# Mutating a minibinder against CBU_1416

The target is CBU_1416, an uncharacterized HTH-type transcriptional regulator from Coxiella burnetii.

Target sequence: MASLSSNLKTLMTSVHINASELARRTGIAQPIIHRLSTGQNTNPKLATIKPIARYFMVNISQLIGEEPLPSDQSPQITGNYRAWNRVPLISWKDATSWPEALPHYQTSDEVMYISTDANVSKLAYGLIIQGCAMEPLFPNGTTIIVEPERKPKDRDFVVVRLQGEPEARLRQIITEGNDRYLKSLNPELEKLEVARLAQEDQFLGVMAQAKVDFLR

Starting binder sequence: GVDFDKPSYGSKEVYERLFKLAEENGLNVAIDIFFSVDSPAYVLFKIVFYNKDYSDTIVLEKRIKLEELFKLSKGKISLDKDVELLEEYFKNR

This is the structural model for those sequences.
Amino acid sequence: MASLSSNLKTLMTSVHINASELARRTGIAQPIIHRLSTGQNTNPKLATIKPIARYFMVNISQLIGEEPLPSDQSPQITGNYRAWNRVPLISWKDATSWPEALPHYQTSDEVMYISTDANVSKLAYGLIIQGCAMEPLFPNGTTIIVEPERKPKDRDFVVVRLQGEPEARLRQIITEGNDRYLKSLNPELEKLEVARLAQEDQFLGVMAQAKVDFLR
Amino acid sequence: GVDFDKPSYGSKEVYERLFKLAEENGLNVAIDIFFSVDSPAYVLFKIVFYNKDYSDTIVLEKRIKLEELFKLSKGKISLDKDVELLEEYFKNR
Repeated sequence: MASLSSNLKTLMTSVHINASELARRTGIAQPIIHRLSTGQNTNPKLATIKPIARYFMVNISQLIGEEPLPSDQSPQITGNYRAWNRVPLISWKDATSWPEALPHYQTSDEVMYISTDANVSKLAYGLIIQGCAMEPLFPNGTTIIVEPERKPKDRDFVVVRLQGEPEARLRQIITEGNDRYLKSLNPELEKLEVARLAQEDQFLGVMAQAKVDFLR
Repeated sequence: GVDFDKPSYGSKEVYERLFKLAEENGLNVAIDIFFSVDSPAYVLFKIVFYNKDYSDTIVLEKRIKLEELFKLSKGKISLDKDVELLEEYFKNR
């Protein structure tokens, strides 16, 4: 039978995270995480369990062993209506002047909109990826939904305008020590496009969703 | 848009099966990947069937590790079982 301690160990091993790092990510003290993972605490508070469940993208009943972990069950298929919102599809140039450009999009009949079920603010916008820098995950033609009000975290995909460049670009943030770096995903470009994020660079939002349509 | 000759996730055969399933049911289909600020090692991988106004949608979703998304993009992990589940779902709908 799965238990909280066994599930926590499995999840931590699966993503290669130790108790110290998980404590930093969740705000739960390291000794508490240790006691949970070793089975020394069998009656944890909800306030302890919720951030851990959120970090591993599981619900509480899965974490504590009342339901299987997601990797141990079939994908969910839902046939109901979700809350779908629309965001304007904008140019990469207009992303650099967002949200000042937003009123132009709200008053135009020719603006394309992208439907999203992502939880994003009214300032969110869509972009269509151009080029190969974010292959293989986000090839040319991929539509992305960007949230400008979200703070970036390590390994997020961000829209950024580097000083001196006319248009924004999509890159992955990598944090090492006190420094933040921007990298492409394409292995053929990876060594050539690692750049330190500078004070003068313009952060324009965090990608909340990538969308790949099937077209023939 | 997606280039069926160079699928980002899965294979050309999987994309063709998904497209056929969508057409047979009067729907469009897309692959959506949801990123969460709270869960940096994971994504929600979604296969979304939808009509024009999103009043009829069917969503297969699963949590996968970000590293598994890379494996899927390189064809090292199959979507065949996911497509089979969708085909069965639509048959019994």

Every structure and outcome here is computed, and nothing is measured in a laboratory.

## Step 1: Phe19→Leu, Ala41→Glu

Q: The binder's helix residue Phe19 touches target Arg216, and its loop residue Ala41 touches target Val15. How do these mutations alter recognition?

A: Predicted recognition is essentially unchanged, so the starting design remains the running best. Leu19 makes little contact, while Glu41 adds a hydrogen bond to target Tyr55.

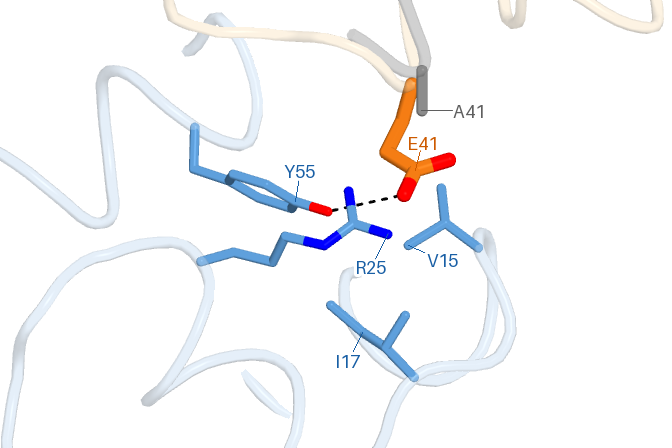
Ala41→Glu near target Val15 and Tyr55, with the old side chain gray, the new one orange and target residues blue. Each close-up shows one of several predicted models, with close polar atoms joined by dashes; some don't hold up in repeat predictions, and the text doesn't count them.

## Step 2: Phe35→Trp, Val59→Phe

Q: On the binder's strands, Phe35 nestles against target Phe138, Phe157, Met207 and Ala208, and Val59 against target Arg82. Do these mutations favour complex formation?

A: Formation is predicted to be disfavoured, and both are dropped. Trp35 hydrogen-bonds to target Asp156 but retains packing only with Phe157, while Phe59 adds target Trp84. Tryptophan may fit poorly, though either mutation could be responsible.

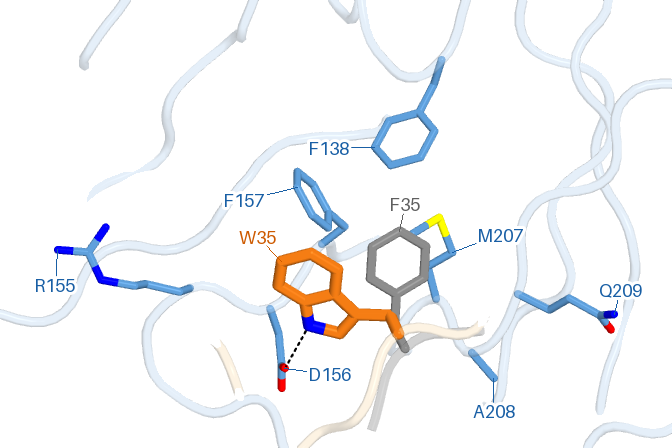
Phe35→Trp near target Phe138, Asp156, Phe157 and Met207.

## Step 3: Val37→Pro

Q: Binder loop residue Val37 touches target Arg150, and its backbone hydrogen-bonds to target Lys153. Would I regret ordering proline here?

A: No, predicted binding improves, making this the running best. Pro37 keeps both contacts, and neighbouring Asp38 gains a salt bridge to target Arg54. Proline may hold the loop in a suitable shape.

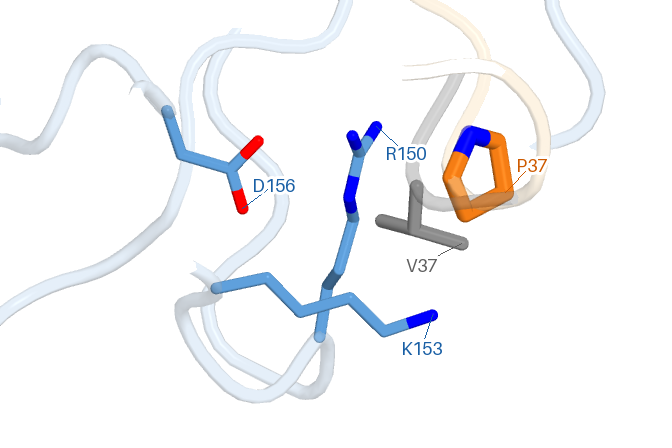
Val37→Pro near target Arg150 and Lys153.

## Step 4: Ser39→Met

Q: Binder loop residue Ser39 hydrogen-bonds to the target's Arg54 backbone and touches its Met57. How does methionine rate?

A: Harmful, the prediction suggests, so serine stays. Met39 still touches target Met57, but the hydrogen bond disappears. Its long, flexible chain may offer too little in return.

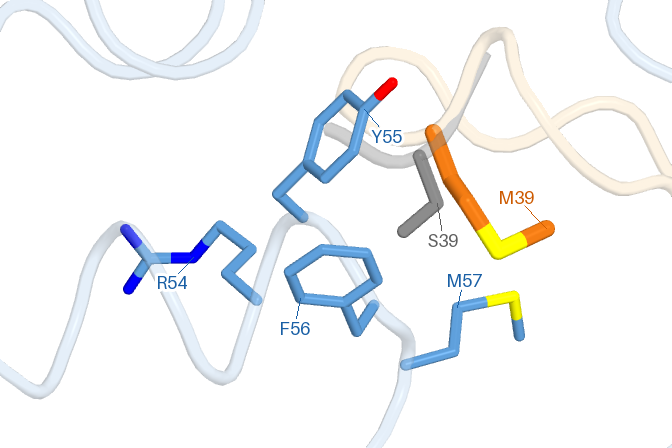
Ser39→Met near target Arg54 and Met57.

## Step 5: Pro37→Trp

Q: The binder's Pro37 rests against target Arg150. Is tryptophan an upgrade or a downgrade?

A: A predicted downgrade, so proline stays. Trp37 additionally reaches target Glu147, Val206, Met207 and Ala208, yet these contacts probably cannot replace proline's restraint on the loop.

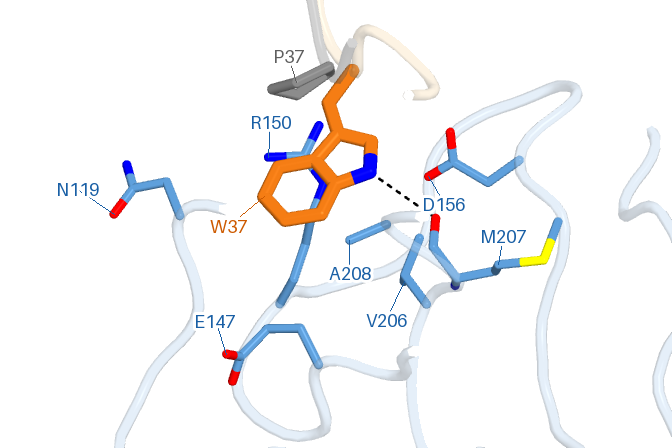
Pro37→Trp near target Glu147, Arg150 and Val206.

## Step 6: Tyr89→Asp

Q: Tyr89, in the binder's third helix, touches target Ile77. How does the mutant compare with the running best?

A: It is predicted to bind comparably and is set aside. Asp89 still touches target Ile77, suggesting the ring is dispensable.

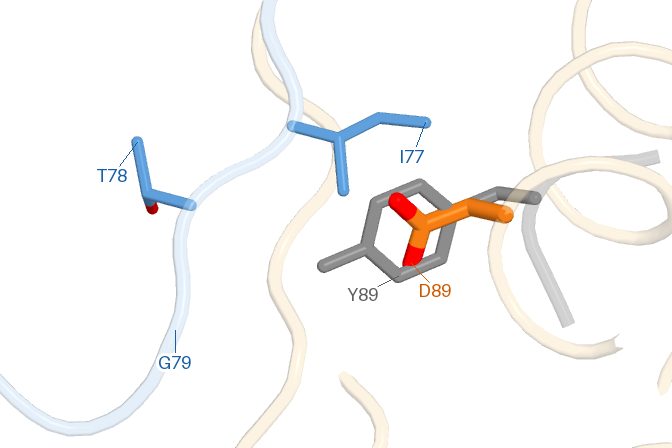
Tyr89→Asp near target Ile77.

## Step 7: Phe34→Asp, Thr57→Val

Q: On the binder's strands, Phe34 touches target Ala118, while Thr57 only grazes target residues including Asn80 and Trp84. How do these mutations alter recognition?

A: Predicted recognition improves, and both enter the running best. Asp34 hydrogen-bonds to target Gln209, despite the like charge of target Asp117 nearby. Val57 pairs with the target's Asn80 backbone and meets its Trp84. Either site could explain the gain.

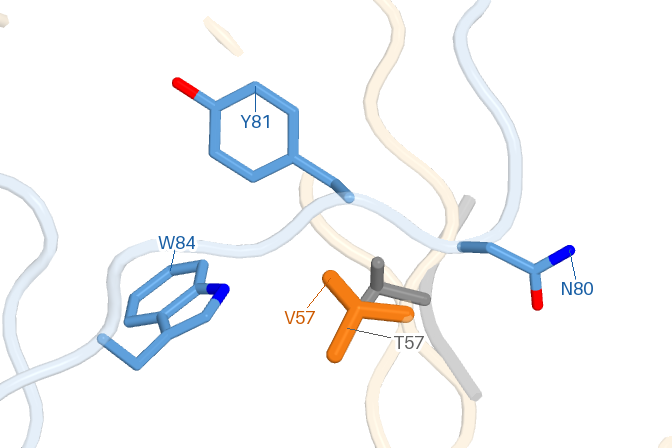
Thr57→Val near target Asn80 and Trp84.

## Step 8: Ile31→Ser

Q: Binder strand residue Ile31 pairs with the target's Val212 backbone and touches its Phe214. Does serine favour or disfavour complex formation?

A: Neither, by prediction, so isoleucine stays. Ser31 loses the packing but keeps the backbone bond, which may matter more.

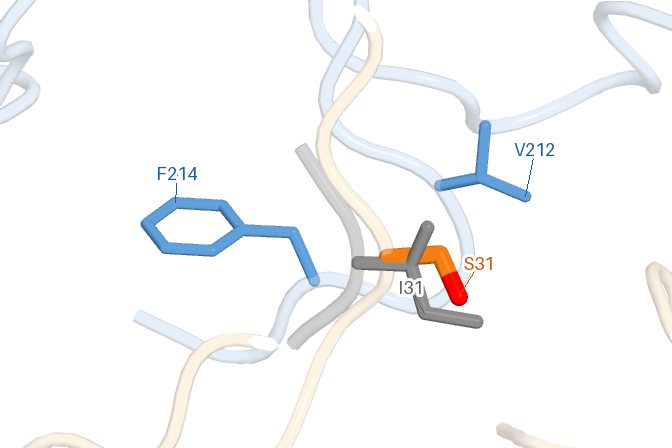
Ile31→Ser near target Val212 and Phe214.

## Step 9: Phe4→Leu, Val57→Thr

Q: Binder loop residue Phe4 brushes target Phe214 and Leu215, while binder Val57 contacts target Asn80 and Trp84. Would I regret ordering this pair?

A: No, binding is expected to improve, and this becomes the running best. Leu4 makes no lasting contact, and the restored Thr57 keeps both partners. Binder Ser8 and Tyr15 gain hydrogen bonds to target Asp213, but these also appear in step 8, so the contacts leave the gain unexplained.

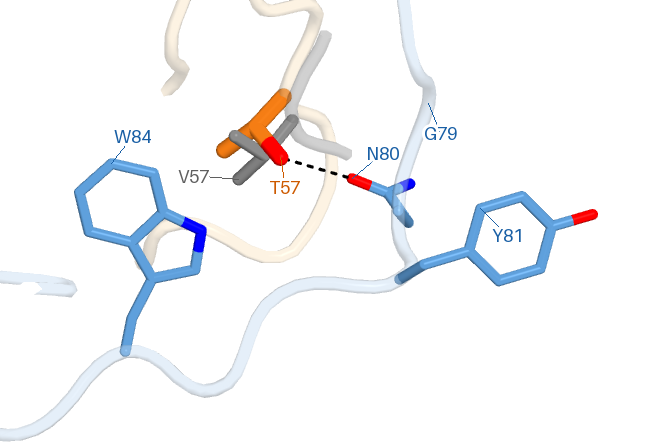
Val57→Thr near target Asn80 and Trp84.

## Step 10: Arg63→Val, Leu69→Ile

Q: Binder strand residue Arg63 hydrogen-bonds to the target's Phe56 backbone and touches its Met57 and Pro70. Binder helix residue Leu69 meets target Leu137. How do these mutations rate?

A: Slightly harmful in the prediction, and neither is kept. Val63 retains only target Met57, while Ile69 keeps its partner. Losing arginine's reach may contribute.

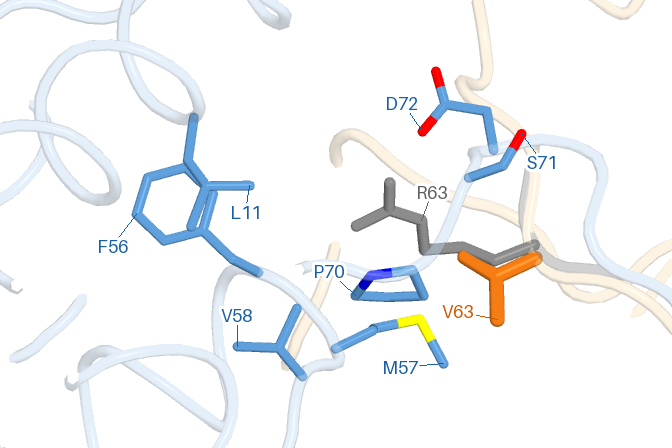
Arg63→Val near target Phe56, Met57 and Pro70.

## Step 11: Ser39→Leu, Val59→Gln

Q: Binder Ser39 hydrogen-bonds to the target's Arg54 and Tyr55 backbones, and binder Val59 touches target Arg82. Is this variant an upgrade or a downgrade?

A: A predicted sideways move, not carried forward. Leu39 lies against target Tyr55, Phe56 and Met57, perhaps offsetting the lost hydrogen bonds. Gln59 loses its packing but keeps a backbone bond with target Thr78.

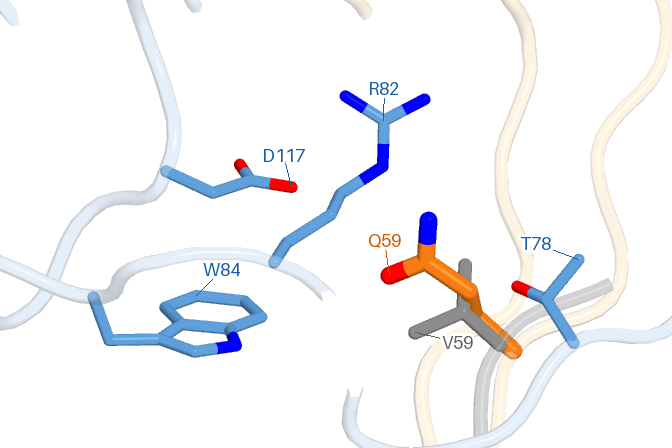
Val59→Gln near target Thr78 and Arg82.

## Step 12: Arg63→Val, Phe70→Ala

Q: Binder Arg63 contacts target Phe56, Met57 and Pro70, and binder helix residue Phe70 covers target Pro136 and Leu137. How does the mutant compare with the running best?

A: Modelled binding is comparable, and neither mutation is kept. Val63 again retains only target Met57, and Ala70 scarcely reaches target Leu137. Neither large side chain seems essential, so step 10's dip cannot be assigned to Arg63→Val alone.

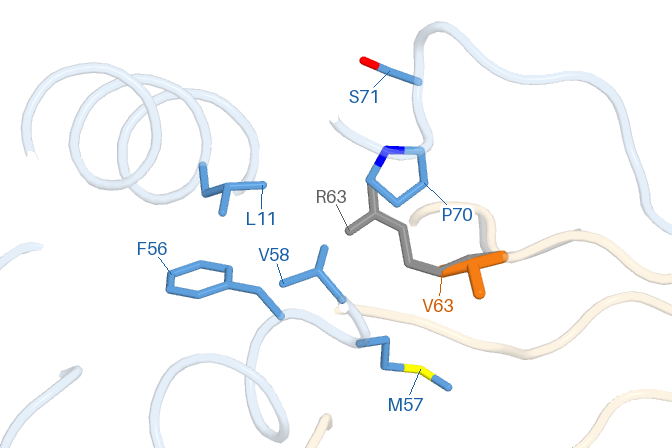
Arg63→Val beside target Phe56, Met57 and Pro70.

## Step 13: Phe35→Arg, Tyr42→Lys

Q: Binder Phe35 touches target Phe138, Phe157 and Met207, and binder strand residue Tyr42 touches target Val15, Phe56 and Met57. How do these mutations alter recognition?

A: Predicted recognition is about the same, and the running best stands. Arg35 lies along target Phe157, Met207 and Ala208, its hydrocarbon stem perhaps standing in for the ring. Lys42 gains a salt bridge to target Asp72.

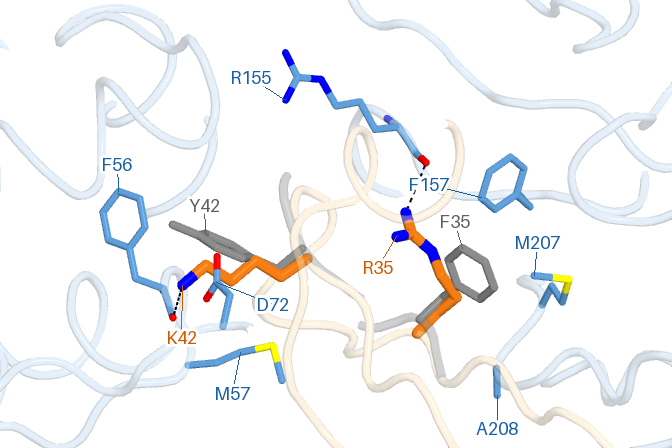
Phe35→Arg and Tyr42→Lys near target Phe56, Asp72, Phe157 and Met207.

## Step 14: Asp34→Ser, Ser36→Ile

Q: Binder Asp34 hydrogen-bonds to target Gln209, and binder loop residue Ser36 grazes target Met57. Is complex formation favoured or disfavoured by these mutations?

A: Neither, by prediction, and both are set aside. Ile36 settles against target Met57. Ser34 keeps the hydrogen bond, suggesting this position needs no charge.

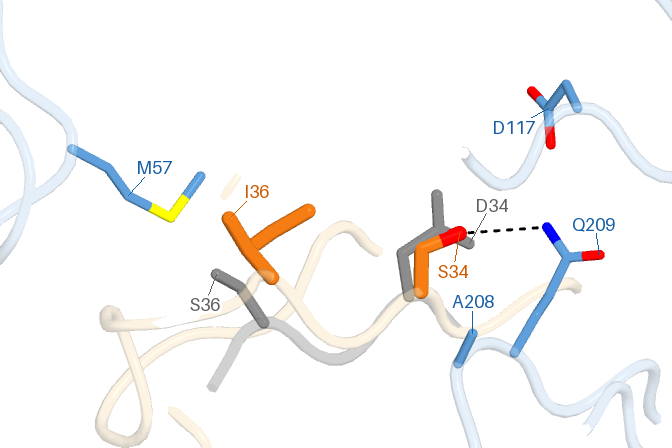
Asp34→Ser and Ser36→Ile near target Met57 and Gln209.

## Step 15: Val29→His, Asp38→Tyr

Q: Binder strand residue Val29 brushes target Asp213, and binder loop residue Asp38 forms salt bridges with target Arg54 and Lys153. Would I regret ordering this pair?

A: Not really; predicted binding is similar, and the running best stands. His29 remains peripheral. Tyr38 touches and hydrogen-bonds to target Arg54, possibly compensating for the lost salt bridges.

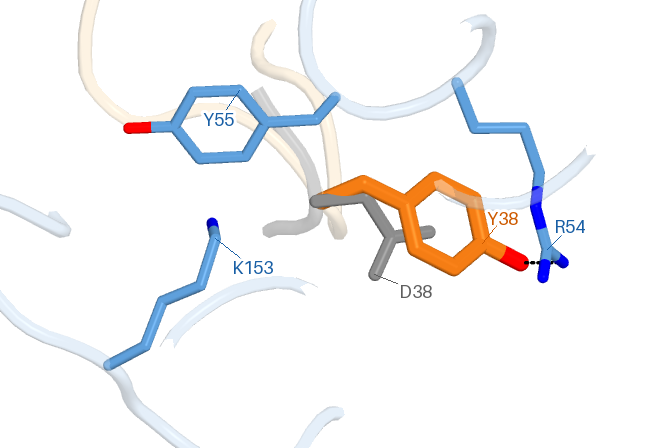
Asp38→Tyr near target Arg54 and Lys153.

## Step 16: Val29→Arg, Asp34→Trp

Q: Binder Val29 hardly reaches target Asp213, while binder Asp34 hydrogen-bonds to target Gln209. How do these mutations rate?

A: Harmful to predicted binding, so both are dropped. Arg29 engages target Asp213, while Trp34 trades target Gln209 for Met57 and Ala118. Losing that hydrogen bond is a plausible cause, though neither mutation is tested alone.

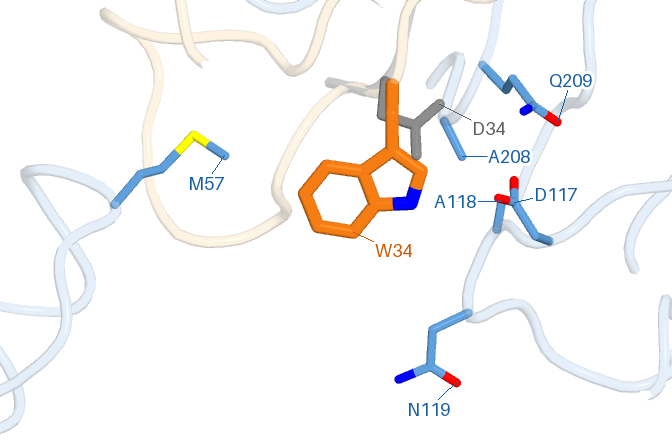
Asp34→Trp near target Met57, Ala118 and Gln209.

## Step 17: Ser39→Leu, Pro40→Phe

Q: In the binder's loop, Ser39 hydrogen-bonds to the target's Arg54 and Tyr55 backbones, and Pro40 touches target Tyr55. Is this variant an upgrade or a downgrade?

A: A predicted downgrade, and it is discarded. Leu39 shifts to target Arg155 and Phe157, while Phe40 touches target Ile17, Arg25, Tyr55 and Arg155. Since leucine is tolerated in step 11, replacing proline may be what unsettles the loop.

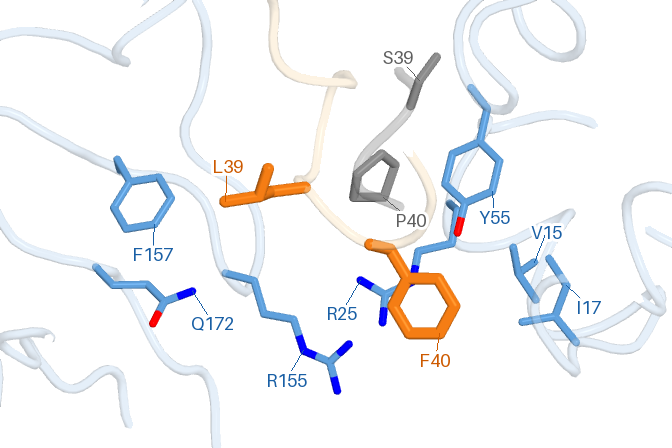
Ser39→Leu and Pro40→Phe near target Tyr55, Arg155 and Phe157.

## Step 18: Val2→Ile, Asp32→Val

Q: Binder loop residue Val2 touches target Asp213. Binder strand residue Asp32 forms a salt bridge with target Lys211, close to target Asp117. How does the mutant compare with the running best?

A: It is predicted to bind comparably and is not adopted. Ile2 keeps its partner, and Val32 touches target Gln209 and Lys211. Relief of like-charge repulsion may balance the lost salt bridge.

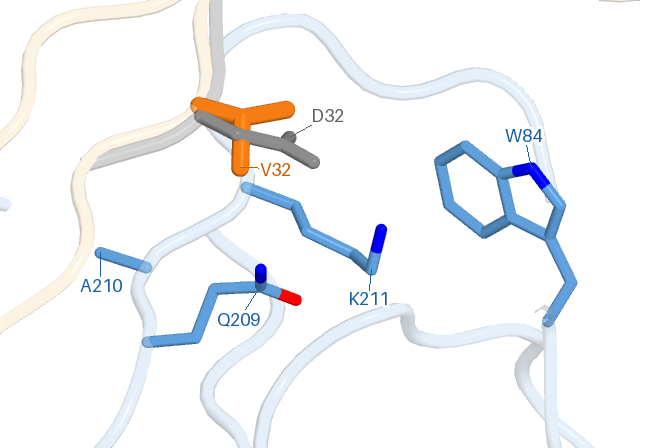
Asp32→Val near target Gln209 and Lys211.

## What this target wants

The overall best comes from step 9 and is predicted to bind far better than the start. It carries Phe4→Leu, Phe34→Asp and Val37→Pro, with Thr57 restored.

Final binder sequence: GVDLDKPSYGSKEVYERLFKLAEENGLNVAIDIDFSPDSPAYVLFKIVFYNKDYSDTIVLEKRIKLEELFKLSKGKISLDKDVELLEEYFKNR

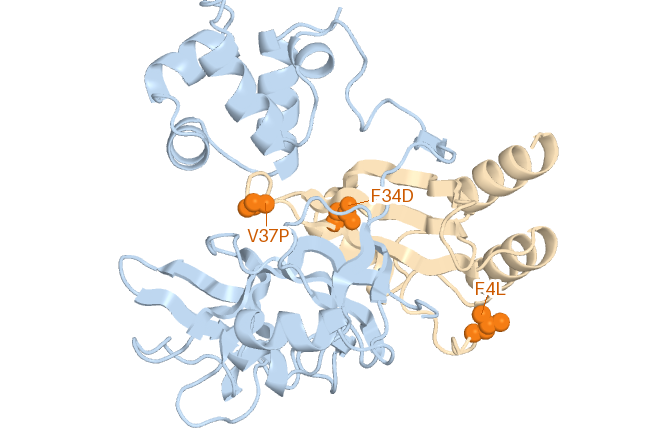
The final complex, with the target pale blue, the binder pale orange and side chains that differ from the start as orange spheres.

The predictions favour a binder that pairs backbones with two target strands. Binder positions 31, 33 and 35 meet target Val212, Ala210 and Ala208, while binder positions 59 and 61 meet target Thr78 and Gln76.

Among binder side chains, the clearest preference is proline at 37. Paired mutations more tentatively support proline at 40, a small polar residue at 34 to hydrogen-bond with target Gln209, and phenylalanine or arginine at 35 to lie against target Phe157 and Met207. Serine at 39 suits the target backbone around Arg54, although leucine can be tolerated.

The predictions argue against tryptophan at binder position 37 and methionine at 39 and, less certainly, tryptophan at 34 or 35 and phenylalanine at 40. Along this strand and loop, they appear to favour fit and backbone restraint over added bulk.